Researcher: The target is a CarD-like transcriptional regulator from an unclassified Clostridium, possibly just one domain of it: MFLIGDKVVYPMQGTGIVERIENKLFSGKSKEYTIIKILSNNLEIMIPSDKLSDSNLRKISDNSTLEDILFSLEETSSRNKSITAKERYQINSSKMKSGSLKDSAEVVYDLILMNKEKALNTSEKQLFNIAHKYLVQEVSLIKDISEVEAVDFLNLNLN

The starting minibinder is: NEAIRRNMALALRRYKNGESLFTIYAIFITVYFRIIESGEGDPELAELLKKSIEMYDAGKVNDPEYKRTKKEALELMERLLQ

Co-folded model of the target and the binder:
């Protein structure tokens, strides 16, 4: 259940806030809509409230969850020499579709490790930038710090 | 305004036709309500409406409410552009 003021993560759009919950007349029928405001660009997205369960929309994680994820990254990281660069990219891209904090952190961490071994290609750099952006946004909200401060925090914990 | 419309267009480009249908539906609804609120024949909103419809239709979901809403949105936009 989402309430007005809830800080949320909208997959592939970033962090947002439940700005309003309104009844709208639509095709002759009154339905309840939840309005999410995406914080980075002020985009308002209207979601039928009865379809929220069909989405990967979620509330932001708590700080203990974030810390557990960051602590566990070395243990959960996996590489397989039989995996092609294309397969690895597809796996990391798929992780980003879930909208989970753990998946975003894993993608960022994996790409940092890959970059230490060999410079990332264009597609891998784009994926890193997206995953890093979403991770920074959520950390900023979880810890109530600026995005600049969230970048510094992540640099200390992932590099 | 123009920044918001640009951001909706960029959001749509992140999805392939027939994928992420929940998000495409939400964008379609958002664009339609902006057309209603503006009451204007805005070519940028019309293009966004058409694109979201194209992308959602590619999913081939049988949703009578969507089909009704799509018909109404296209009729409204056609009237406003005339």

Modeller: All structures and binding outcomes here are predictions, with no measured affinities behind them.

Researcher: What does Tyr66Phe do? The binder's Tyr66, in helix 4, has no steady target contact.

Modeller: It is expected to help, and this mutant becomes the parent. Phe66 makes no steady contact either, but the binder's Phe28 and Phe33 now reach target Phe26 and Leu25, and its Tyr15 hydrogen bonds to the backbone of target Pro11. Removing the hydroxyl may act indirectly, through how the helices settle.

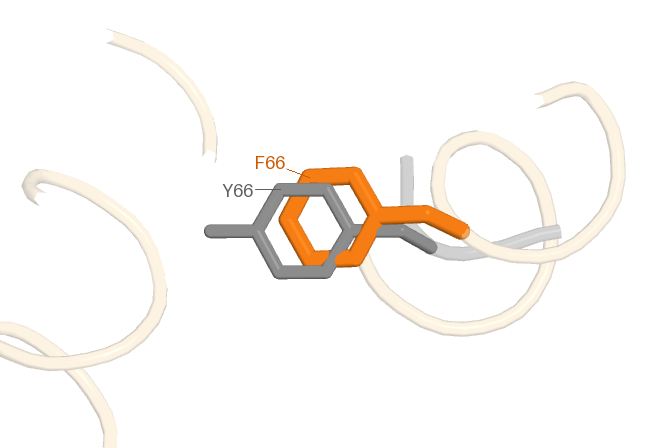
Tyr66Phe, old side chain gray and new one orange, with no target residue (blue in close-ups) near enough to draw. In every panel, a dashed line is a polar contact in that particular model; the discussion ignores those that don't recur across predictions.

Researcher: And Val31Ile, in helix 2? Val31 also lacks a steady partner on the target.

Modeller: Predicted binding is reduced. Ile31 gains no contact, and the binder's Phe28, Phe33 and Arg68 lose touch with target Phe26, Leu25 and Ser27, respectively. The extra bulk might nudge the helix.

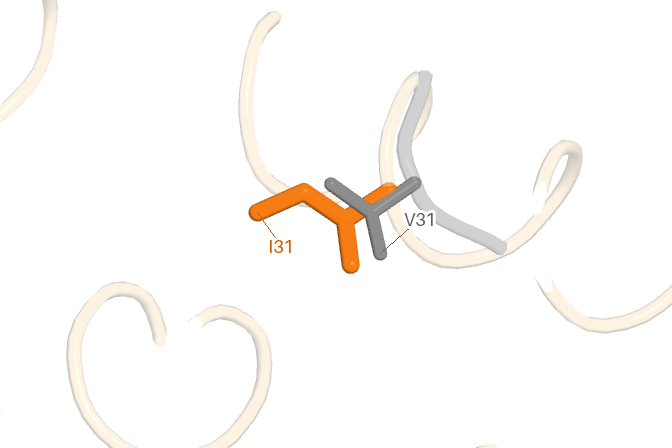
Val31Ile, with no target residue close enough to show.

Researcher: Take Ala26Lys/Phe33Leu. Ala26 grazes target Tyr10 and Ile45 to Ile47, while Phe33 lies against target Lys24, Leu25, Phe26, Tyr33 and Met46.

Modeller: The pair is expected to hurt badly, and no reliable pose emerges. A long, charged lysine may not fit that largely nonpolar spot, though the two changes cannot be separated here.

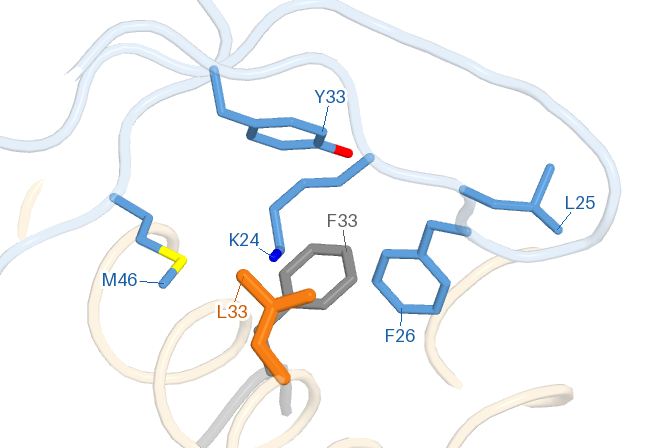
Phe33Leu laid onto the parent's pose, with target Lys24, Leu25, Phe26, Tyr33 and Met46.

Researcher: What about Glu72Asn? Glu72 rests on target Phe26 and Ser27, hydrogen bonding to the serine's side chain and backbone.

Modeller: That mutant is far inferior by the score. Asn72 still bonds to Ser27 but loses the backbone bond and the packing. A shorter, neutral side chain probably holds this loop less well.

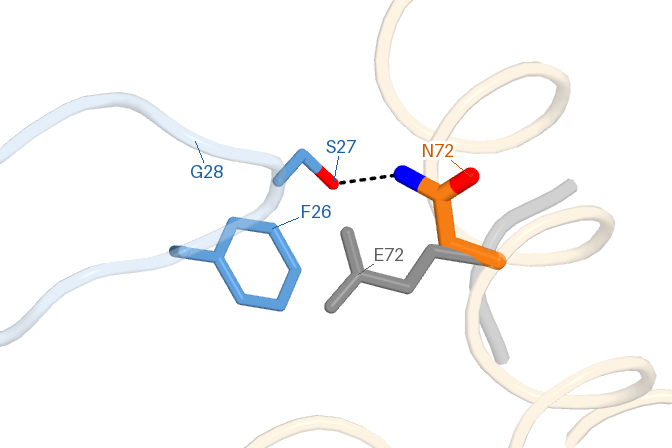
Glu72Asn beside target Phe26, Ser27 and Gly28.

Researcher: Ile29 sits against target Phe26, Tyr33 and Met46. How does Ile29Met fare?

Modeller: Predicted binding is sharply reduced. Met29 keeps both aromatic partners but loses Met46, and neighbouring contacts with target Leu25 and Phe26 disappear. Branched isoleucine likely fills this space better than flexible methionine.

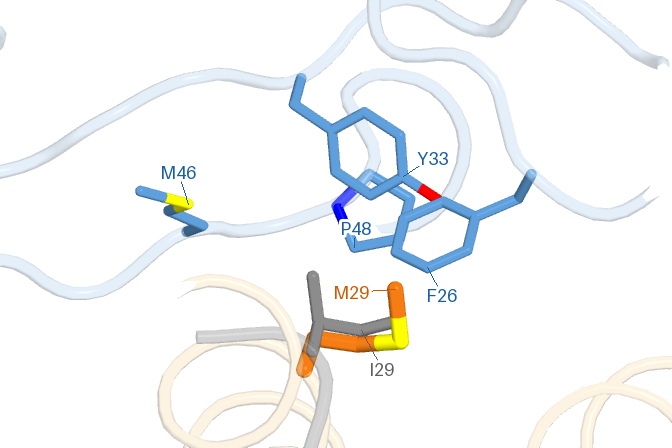
Ile29Met among target Phe26, Tyr33, Met46 and Pro48.

Researcher: Consider Tyr15Leu/Phe33Leu. Tyr15, in helix 1, touches target Met12 and Gln13 and hydrogen bonds to Gln13 and the Pro11 backbone. Phe33 occupies the patch around target Phe26 and Met46.

Modeller: Together they are expected to hurt a great deal. Leu15, with no hydroxyl, loses every steady contact, while Leu33 keeps its partners except Leu25. Either could be costly. A pose survives with Leu33 here, which hints that Ala26Lys contributed to the earlier loss of one.

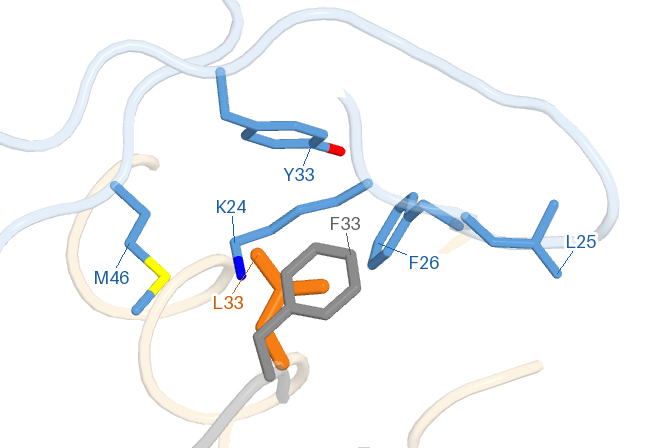
Phe33Leu against target Lys24, Leu25, Phe26, Tyr33 and Met46.

Researcher: What happens with Glu65Ala? Glu65 forms a salt bridge with target Lys31, but also lies near the like charge of target Asp50.

Modeller: The mutant is much inferior by the score. Ala65 has no steady contact, so the bridge and packing with Lys31 apparently outweigh any repulsion from Asp50.

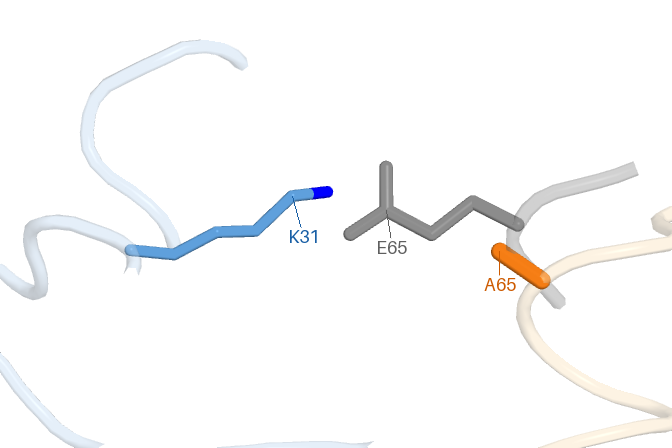
Glu65Ala near target Lys31.

Researcher: And Phe22Leu/Glu37Gln? Phe22 contacts target Tyr10, Ile47, Lys51 and Ser55, and Glu37 pairs with target Lys24.

Modeller: Predicted binding is essentially unchanged, so the parent stays. Leu22 retains only Lys51 and Ser55, and Gln37 loses the salt bridge. Those lost contacts seem dispensable, unless the changes offset each other.

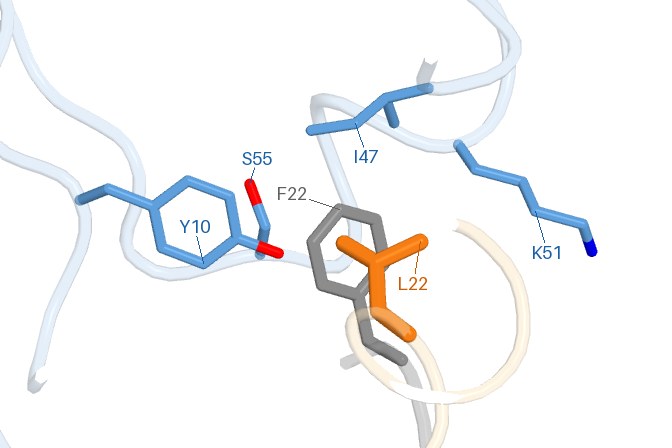
Phe22Leu with target Tyr10, Ile47, Lys51 and Ser55.

Researcher: How about Tyr15Trp, replacing the tyrosine that bonds to target Pro11 and Gln13?

Modeller: It is expected to hurt. Trp15 leans on Gln13 but makes neither hydrogen bond and loses Met12. As with leucine, the missing hydroxyl is a plausible cause, and a larger ring does not compensate.

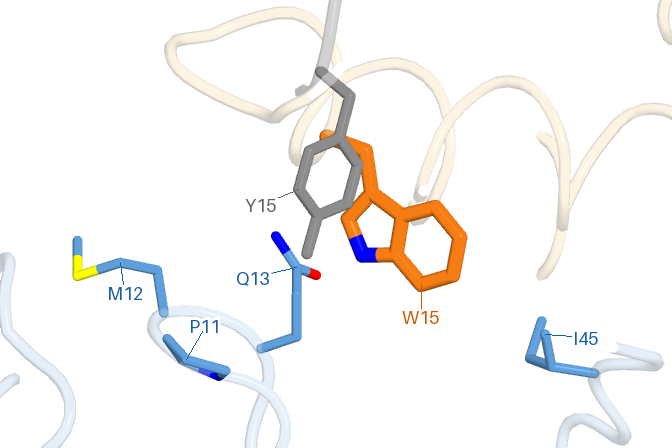
Tyr15Trp beside target Pro11, Met12, Gln13 and Ile45.

Researcher: What of Phe33His, at the ring lying against target Lys24 to Phe26, Tyr33 and Met46?

Modeller: Predicted binding is reduced. His33 gains a hydrogen bond to Lys24 but loses target Leu25 and Tyr33. The patch seems to prefer a large nonpolar ring to a smaller, polar one.

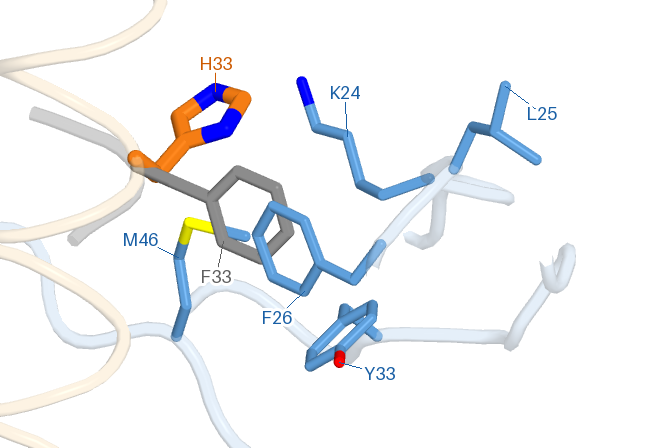
Phe33His with target Lys24, Leu25, Phe26, Tyr33 and Met46.

Researcher: Take Phe22Gln/Tyr32Val. Phe22 meets target Tyr10, Ile47, Lys51 and Ser55, while Tyr32 lies on target Phe26.

Modeller: The mutant is about level by the score and is not kept. Gln22 touches only target Asp54, and Val32 still reaches Phe26. The pose shifts and helix 1 trades contacts, which may offset losses. Again, position 22 looks tolerant.

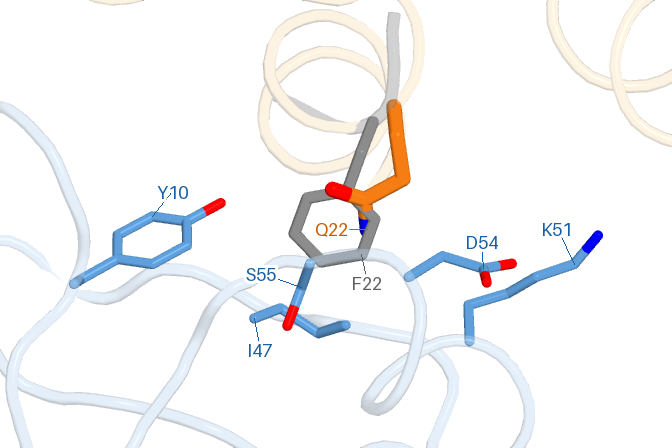
Phe22Gln with target Tyr10, Ile47, Lys51, Asp54 and Ser55.

Researcher: Thr30 hydrogen bonds to the backbone of target Met46. What does Thr30Leu do?

Modeller: Predicted binding is greatly reduced, and the complex has no dependable pose. Leucine cannot make that side-chain bond, and its bulk probably crowds the target strand.

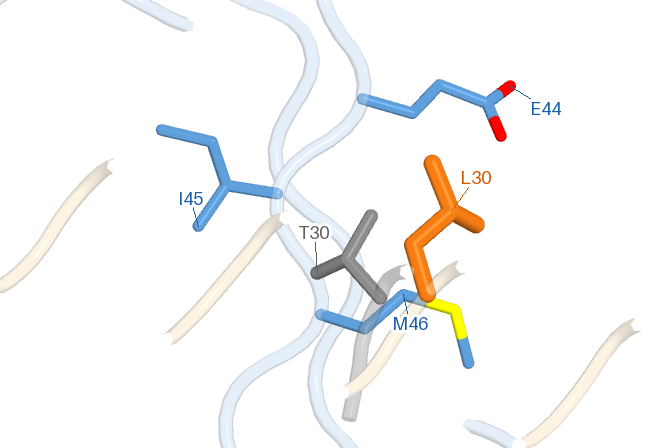
Thr30Leu against target Glu44, Ile45 and Met46.

Researcher: And Val31Ile/Ile36Lys? Neither original residue has a steady target contact.

Modeller: This mutant is superior by the score and becomes the parent, carrying Phe66 along. Lys36 hydrogen bonds to the backbone of target Leu25, while Ile31 still has no steady partner. The binder's Thr30 adds a bond to the target Glu44 backbone, though its Tyr15 loses the bond to Pro11. Since Val31Ile alone was unfavorable, the lysine probably supplies the gain, either by itself or in combination with Ile31.

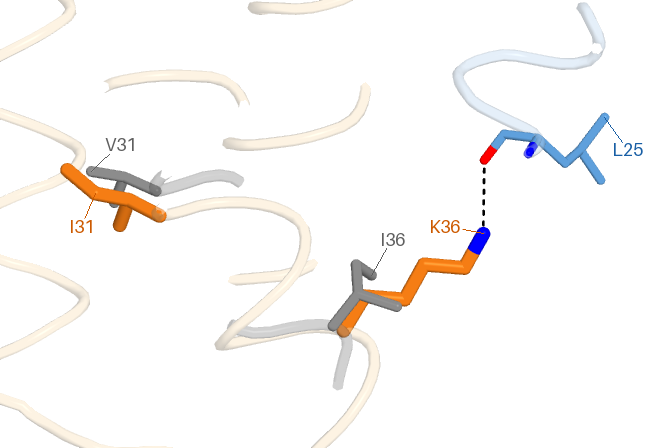
Ile36Lys and Val31Ile, with target Leu25.

Researcher: Thr69 touches target Phe26. How does Thr69Trp compare?

Modeller: Predicted binding is about unchanged, and Thr69 stays. Trp69 reaches both Phe26 and Tyr33 of the target, but the binder's Phe28 and Phe33 lose Phe26. The big ring may simply replace existing packing.

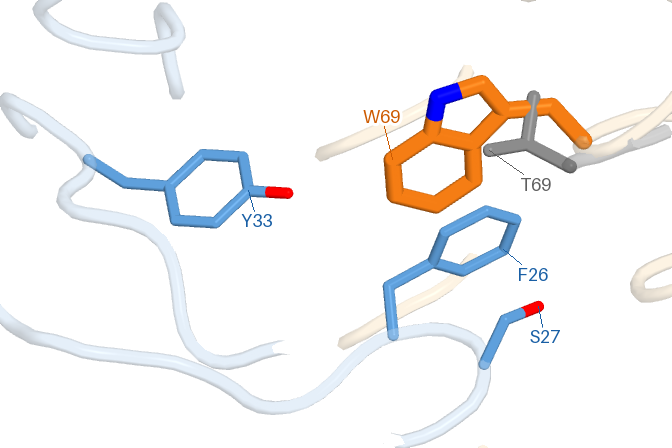
Thr69Trp near target Phe26, Ser27 and Tyr33.

Researcher: What about Tyr32Phe, where the tyrosine rests on target Phe26?

Modeller: It is expected to help, and is kept. Phe32 stays on Phe26 while the pose shifts. The binder's Arg6 and Leu10 now meet target Leu43, and Arg6 replaces Asn7 in bonding to the target Asn41 backbone. Binder Arg14 leaves the like charge of target Lys133 but loses its bond to the Met12 backbone. A less polar ring may suit Phe26, though the shift blurs the cause.

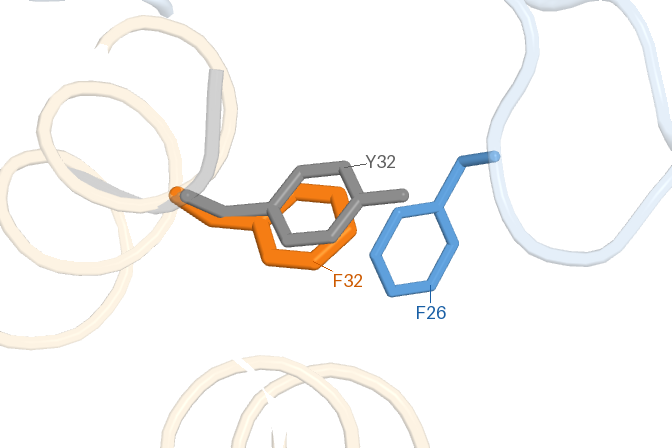
Tyr32Phe beside target Phe26.

Researcher: Which design comes out best overall?

Modeller: The one carrying Val31Ile/Tyr32Phe/Ile36Lys/Tyr66Phe. Its predicted binding is greatly improved over the start, and its interface is modelled with confidence: NEAIRRNMALALRRYKNGESLFTIYAIFITIFFRIKESGEGDPELAELLKKSIEMYDAGKVNDPEFKRTKKEALELMERLLQ

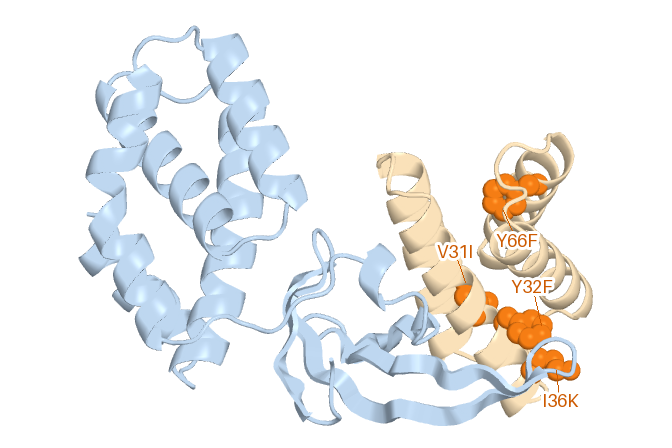
The final complex, target pale blue and binder pale orange, with side chains that differ from the start as orange spheres.

Researcher: So what does this target want from a binder?

Modeller: The predictions favor a nonpolar face on helix 2 covering target Phe26, Tyr33 and Met46, with branched isoleucine at binder position 29 and phenylalanine at 32 and 33. Beside it they favor Thr30, small and able to bond to the target's Met46 backbone, and probably a small residue at 26.

Around that core, they favor the binder's Glu65, Glu72 and Tyr15, whose polar contacts appear to matter in the earlier pose, and probably Lys36, although none of these has a steady contact in the final model. Phe66 is favored too, apparently indirectly. Binder position 22 seems forgiving, and extra bulk at 69 brings no predicted gain.

The predictions argue against a bulky nonpolar residue at 30, methionine at 29, a small polar ring at 33, tryptophan at 15, isoleucine at 31 on its own, and trimming either glutamate to a shorter, neutral side chain.